# Designing a minibinder against an Edaphocola DUF4359 protein

The target is a DUF4359 domain-containing protein from Edaphocola, possibly just one domain of it. Its site is mostly helical and rich in leucine, isoleucine and methionine, with some polar and charged residues among them. The binder is a helical miniprotein of 84 residues. All structures and binding outcomes here come from computer prediction, and none has been measured in the laboratory.

Target sequence: MKKWFAFLIIFILTGLTMWLTNPGQDKHEKAVAKAITEALSEEKVRLTEAGSLPPMLKELNEDMLDMMISPLVNQSVTREDYVVYSLTRLKLGAEDHRVGIGLFGKVFIAPQLKTTIKDNIQQYLK

Starting binder: HDLAEFLALFLKIAAGEDEPYYYFFLKTVQSADEYVNRNNDIKVIRNFLQFLEIAERHMDDRPEYKEIIRKLIADAKEKLKELQ

Predicted starting complex, target first:
């Protein structure tokens, strides 16, 4: 009885903590923007090492890349609220995609974000 | 226009396509101006100003775009004075 009551209390406190720390829209937006900015910065490094990066892109730093994409990311991110956690959905063209999860005050972005982006921008590369 | 189009333009410019270059910088300037207006952090506004100066240097053959960027540079400098 006493052990069972302790487990129930722990479960309730965990649920309350998850509810109170469920990340908001702003945290979802910032996490996606950070992930995309990091992906663009990595691509810059790869192209620089291959000797094919245009001079204008060489002048751009990571903070500038973040500033360039953040307004568009903010418009493309939707937080899906599940009370004690939340999902990050990112609109790419006509479809949106689940790209992350908000849990315990943090947003975790799926490692497949780059692949999802590449698959959904093909129509614009013509 | 959305995020997917913007990211595709970045890849086209990285692949050496010059035609999207001016559109890319104009869209970027517009999006960054909206972002900076939501933000009163001096570091963020200085970053925007540095970006605008880069963009202005790449617009020598498009004086209409260069002039738009120069006006935004002046506005950003004025905002920095108000915050300092």

Each round alters the best design so far, and its replacements are kept only if the result ranks higher. Target residues are identified as such, and all others belong to the binder.

## Round 1: L7Y and Y35L

Q: L7, in the first helix, rests against target L40 and I117, while Y35, in the second, lies on target P71. What happens with L7Y and Y35L together?

A: The pair is expected to reduce affinity sharply, and no reliable bound structure emerges. Tyrosine may crowd the spot that L7 fills, or leucine may cover the proline poorly, but the two effects cannot be separated.

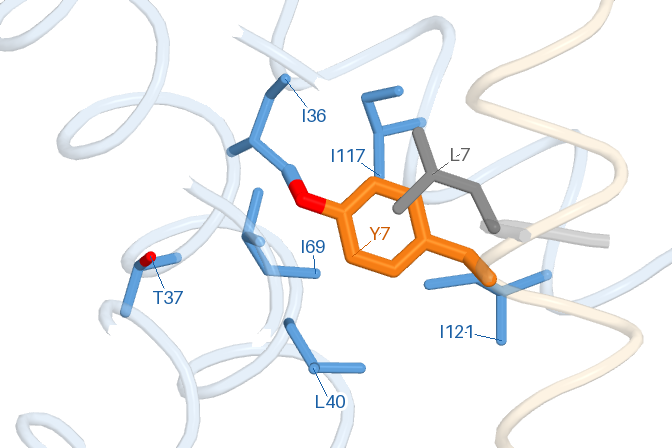
L7Y near target L40 and I117, with the old side chain gray, the new one orange and target residues blue. The close-ups each come from a single predicted structure, whose polar contacts are dashed; only those that persist from model to model count as bonds in the text.

## Round 2: E5R

Q: E5, in the first helix, leans on target Y124. How does reversing its charge with E5R fare?

A: It ranks lower. R5 finds no lasting partner, and its neighbors A4 and A8 lose target L92 and L125, respectively. The long, positive side chain may unsettle how this helix sits.

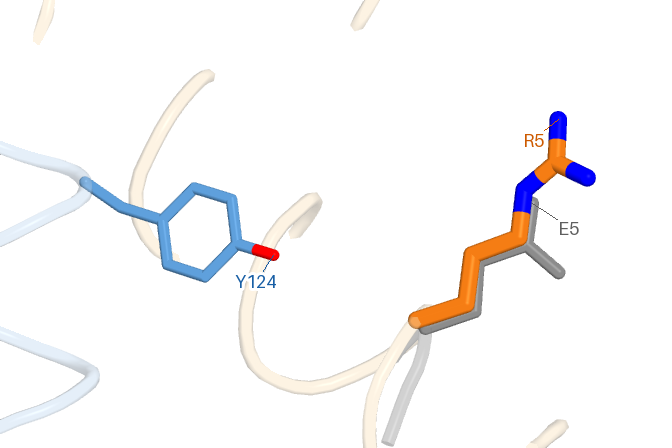
E5R beside target Y124.

## Round 3: S31E

Q: S31, in the second helix, only grazes target P71. What does S31E do?

A: The variant underperforms in silico. E31 merely brushes target L72, and K12 loses its hydrogen bond to the backbone of target Y124. A charge is probably unwelcome beside this nonpolar patch.

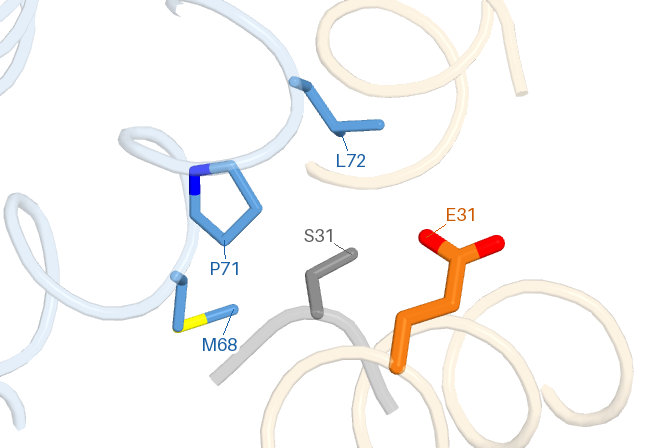
S31E with target M68, P71 and L72.

## Round 4: F6L

Q: F6, in the first helix, sits against target M68, I69 and L72. What follows from F6L?

A: The replacement is predicted to be deleterious. Leucine keeps target I69 and L72 but misses M68, suggesting that the larger ring is needed to span this surface.

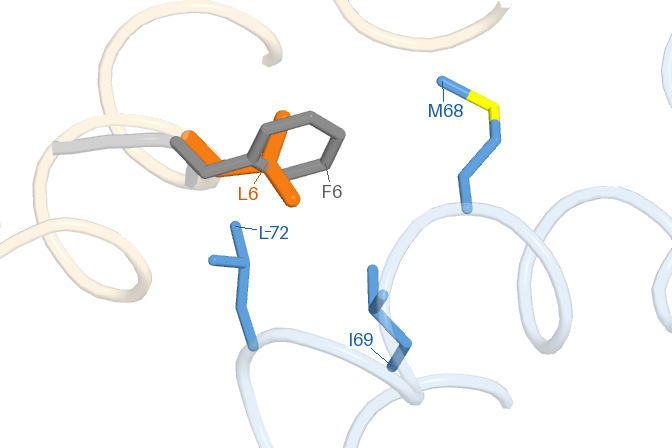
F6L with target M68, I69 and L72.

## Round 5: K12Y

Q: K12, in the first helix, hydrogen-bonds to the backbone of target Y124 and lies along target L125. What is the effect of K12Y?

A: Predicted affinity falls. Tyrosine still meets target L125 but loses the hydrogen bond. Lysine probably suits this spot because it pairs a nonpolar stem with a flexible donor that reaches the backbone.

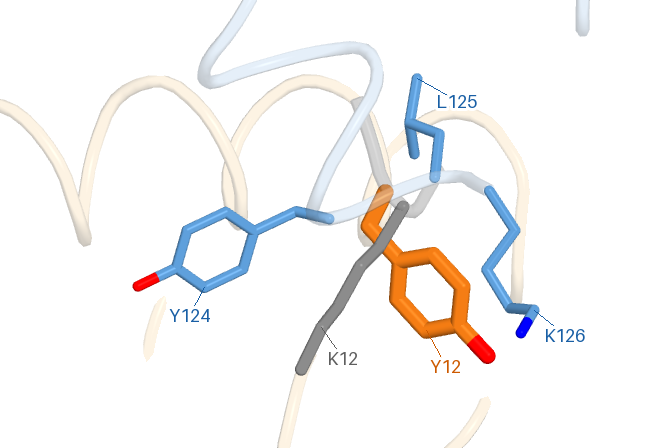
K12Y with target Y124, L125 and K126.

## Round 6: H58Y

Q: H58, in the third helix, touches target M56 and hydrogen-bonds to target E59. How does H58Y compare?

A: It ranks higher and is carried forward. Y58 retains both interactions and adds a hydrogen bond to the backbone of target M56, while F24 comes against target M56 and L60. The longer ring and its hydroxyl appear to fit this partly polar edge better.

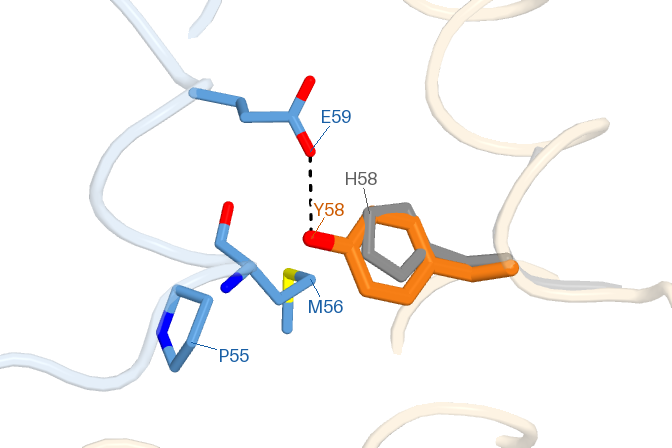
H58Y with target P55, M56 and E59.

## Round 7: A8E and Q50Y

Q: A8, in the first helix, nestles against target Y124 and L125, and Q50, in the third, meets target M64. What comes of A8E with Q50Y?

A: Together they are expected to reduce affinity greatly. E8 has no stable contact, Y50 only skims target E59, and L7 loses target I117. A charge in alanine's tight spot could displace the first helix, though the bulk of Y50 may also contribute.

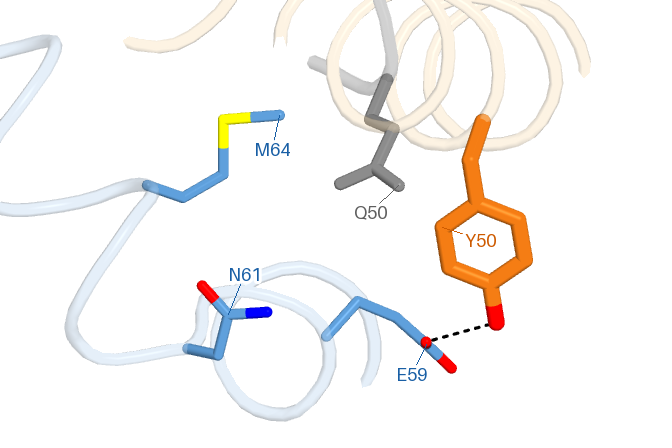
Q50Y with target E59, N61 and M64.

## Round 8: F51Y

Q: F51, in the third helix, contacts target L60, M67 and M68. What does adding a hydroxyl through F51Y do?

A: This design outperforms in silico, so Y51 stays. The ring keeps its partners and regains target M64, a contact lost in round 6. No new hydrogen bond appears, so fuller coverage of the methionine cluster is the likelier reason.

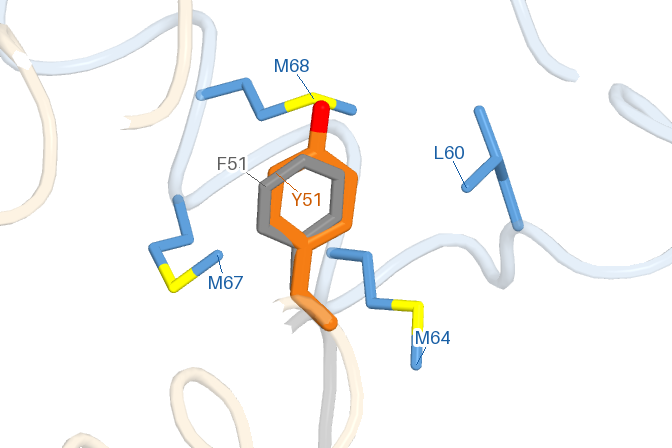
F51Y among target L60, M64, M67 and M68.

## Round 9: K43H and N47A

Q: In the third helix, K43 has no regular target partner, and N47 lightly touches target D63, M64 and M67. How do K43H and N47A fare?

A: The pair is predicted to be beneficial, and both are kept. H43 hydrogen-bonds to target D63, and A47 settles against the same residue. Alanine favors helices and may let histidine approach, but neither replacement can be credited alone.

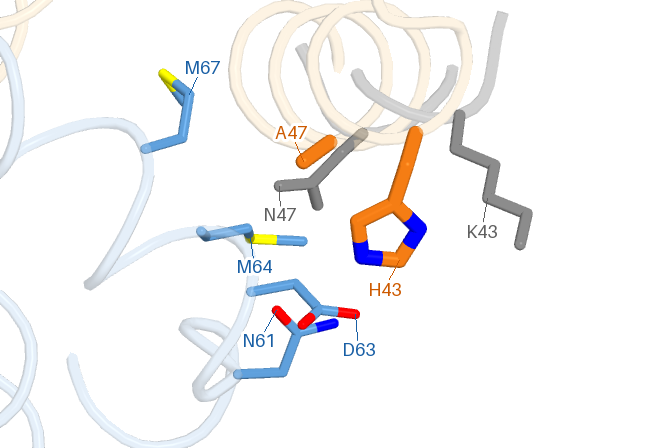
N47A and K43H with target D63, M64 and M67.

## Round 10: A14P

Q: A14, in the first helix, makes faint contact with target L47, S52, P54 and L57. What happens with A14P?

A: It ranks far lower. P14 holds no steady contact, and A4 and L7 lose target Y124 and I117, respectively. Proline lacks the backbone hydrogen-bond donor that a helix uses, so it probably distorts this one.

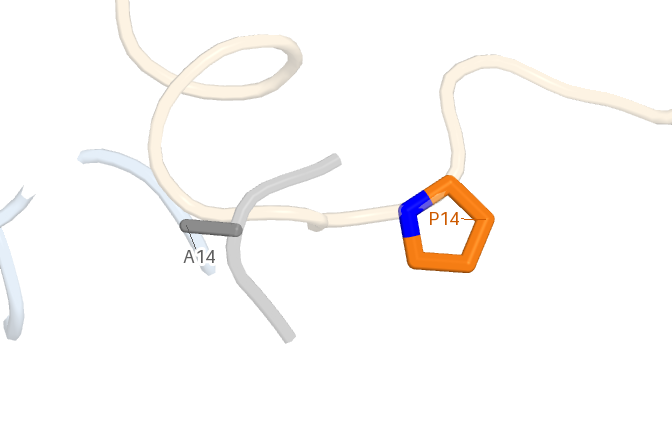
A14P, with the old binder laid onto the new pose and no target residue close enough to draw.

## Round 11: D2N and A14L

Q: D2, just before the first helix, brushes target L72 and Q75, while A14 sits loosely by target L47 and L57. What do D2N and A14L do together?

A: Expected affinity drops steeply. N2 hydrogen-bonds to target Q75 and L14 presses against target L47 and L57, while F24 loses target L60. The added contacts do not explain the drop, though leucine may be too bulky here.

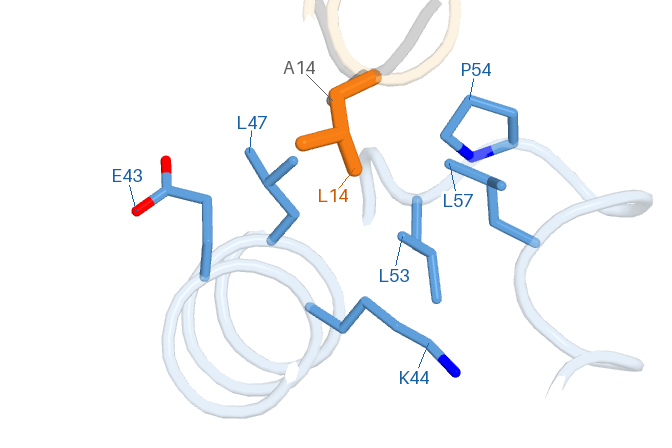
A14L with target K44, L47, P54 and L57.

## Round 12: D2N

Q: With D2 again lightly touching target L72 and Q75, what does D2N do alone?

A: It is predicted to be neutral and is not kept. N2 only grazes target L72. This points to A14L as the main liability in the previous round.

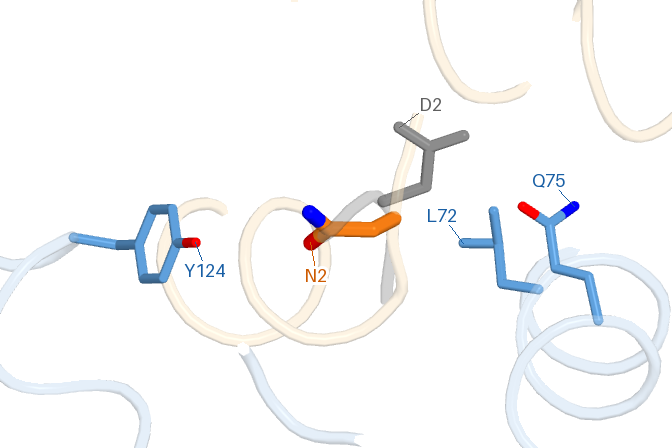
D2N with target L72, Q75 and Y124.

## Round 13: D2S, Y35P and A47F

Q: D2 skims target L72 and Q75, Y35 covers target S70 and P71, and A47 meets target D63. What is the result of D2S, Y35P and A47F?

A: The combination underperforms badly in silico, with no trustworthy bound structure. Proline removes a contacting ring and may bend the second helix, making it a plausible but unproven culprit.

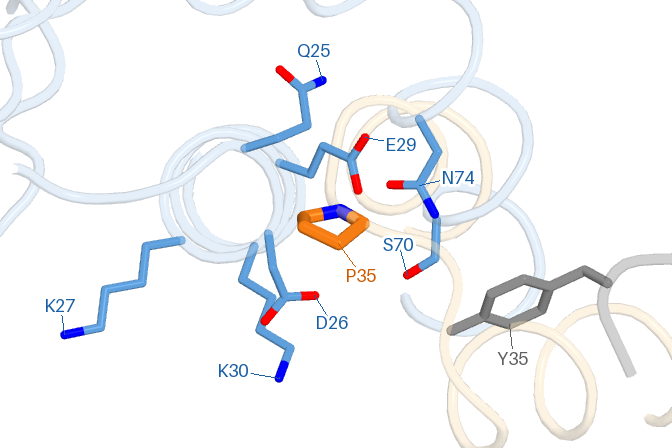
Y35P near target S70 and N74, with the variant laid onto the earlier design's pose.

## Round 14: E5Y, Q50W and Y58M

Q: E5 now only brushes target Y124, Q50 lies against target M64, and Y58 touches target M56 and hydrogen-bonds to target E59. How do E5Y, Q50W and Y58M fare?

A: They rank far lower, and the binder cannot be placed with confidence. Methionine cannot reproduce tyrosine's hydrogen bond, and the new rings may crowd the interface, but the blame cannot be divided.

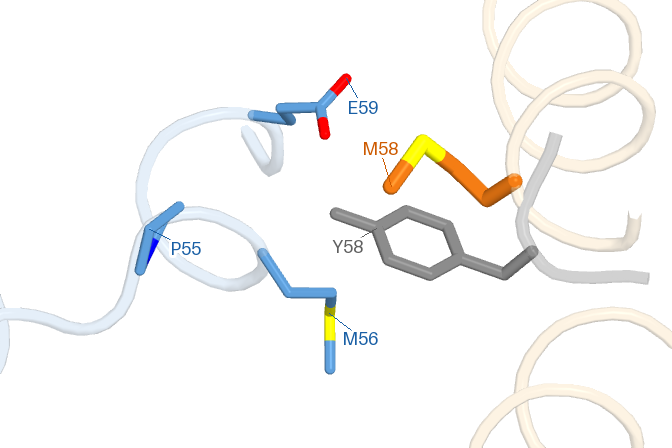
Y58M near target P55, M56 and E59, with the variant laid onto the earlier design's pose.

## Round 15: A14Y

Q: A14 remains in light contact with target L47, S52, P54 and L57. What does A14Y bring?

A: It is predicted to be strongly deleterious. Y14 hydrogen-bonds to the backbone of target L40 and contacts target L40, E43, L47 and L57. However, L7 loses target L40, and F10 loses target K44 and L57. The ring seems to displace its neighbors, which fits the idea that this position needs a small, helix-friendly residue.

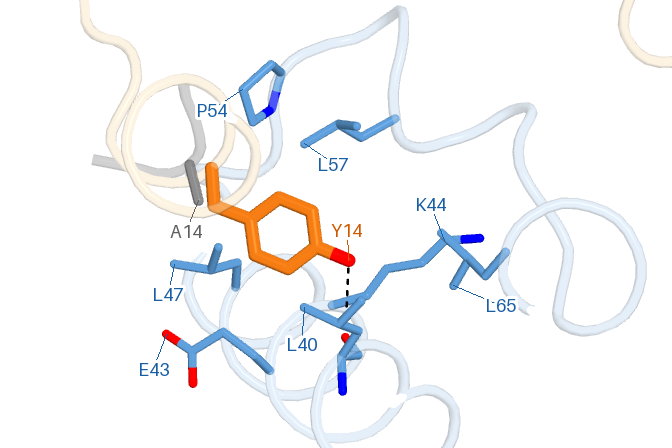
A14Y with target L40, E43, L47 and L57.

## Round 16: H1M, L11M and Q50G

Q: H1, at the chain's start, grazes target Y124. L11, in the first helix, brushes target I121 and L125, and Q50 rests on target M64. What follows from H1M, L11M and Q50G?

A: The set is expected to enhance affinity and is carried forward. The backbone of M1 hydrogen-bonds to target Q75, M11 lightly touches target L40, E43, I121 and L125, and G50 keeps only slight contact with target M64. L3 and A4 also gain target I36 and L92, respectively. The first helix may be better seated, although no single replacement can claim the gain.

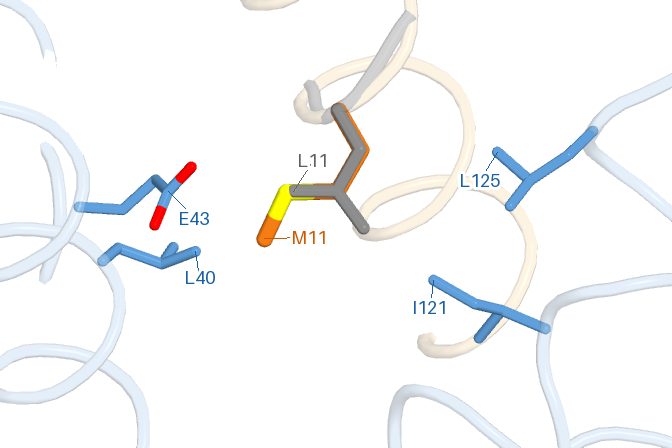
L11M with target L40, E43, I121 and L125.

## Round 17: L9G

Q: L9, in the first helix, has no consistent contact with the target. What is the effect of L9G?

A: The ranking is about the same, so L9 remains. G9 has no steady contact either, suggesting that this position contributes little to the interface.

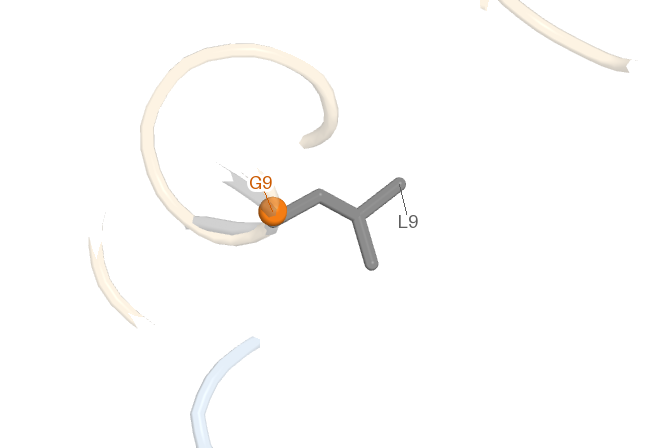
L9G, with no target residue close enough to draw.

## Round 18: S31V

Q: S31 now skims both target P71 and L72. How does S31V compare?

A: It is predicted to be neutral and is left out. Valine fits against both residues without a clear gain. This spot apparently tolerates a small nonpolar group better than glutamate's charge.

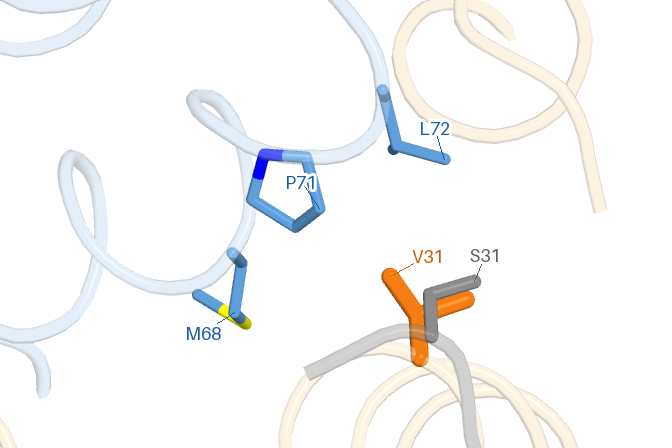
S31V with target M68, P71 and L72.

## Round 19: A47L

Q: A47 sits against target D63. What does A47L do?

A: Expected affinity is essentially unchanged, and alanine stays. L47 in the binder keeps target D63 and also reaches target M67, so there seems to be room for leucine but little reward.

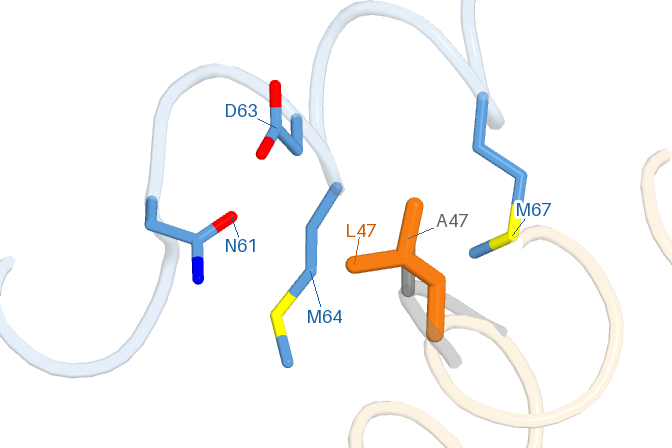
A47L with target D63, M64 and M67.

## The final design

The best design overall comes from round 16 and carries H1M, L11M, K43H, N47A, Q50G, F51Y and H58Y. It ranks far higher than the start, and its interface is predicted with confidence.

Final binder: MDLAEFLALFMKIAAGEDEPYYYFFLKTVQSADEYVNRNNDIHVIRAFLGYLEIAERYMDDRPEYKEIIRKLIADAKEKLKELQ

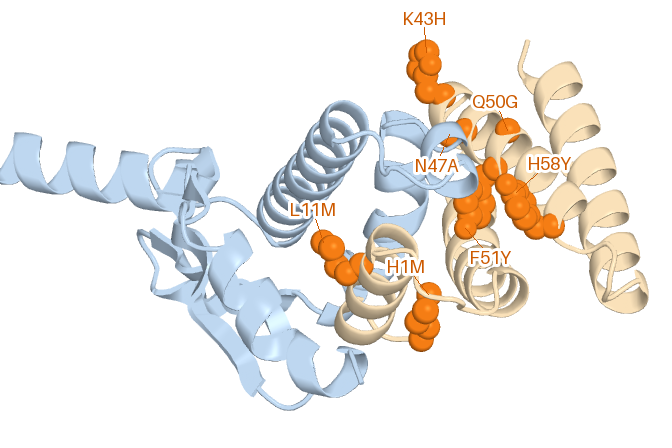
The final complex, with the target pale blue, the binder pale orange and side chains that differ from the start as orange spheres.

## What this target wants from a binder

The predictions favor a broad nonpolar face with polar contacts at its edges. In the first helix, L3, L7 and F10 cover target residues including I36, L40, L57, L92 and I117, while position 6 prefers a ring across target M68, I69 and L72. Alanine suits the close approach of positions 4 and 8 to target Y124, and lysine at 12 reaches that residue's backbone.

In the second helix, Y21, F24 and F25 gather around target M56, and Y35 covers target P71. In the third, tyrosine is favored at 51, against the methionine cluster, and at 58, where it joins the R57 salt bridge in engaging target E59.

The predictions disfavor bulk or proline at 14, arginine at 5 and glutamate at 31. Glutamate at 8, large rings at 50 and the loss of Y35 are also suspect, though seen only in combinations. Extra contacts alone do not ensure better predicted binding, especially when they displace those already in place.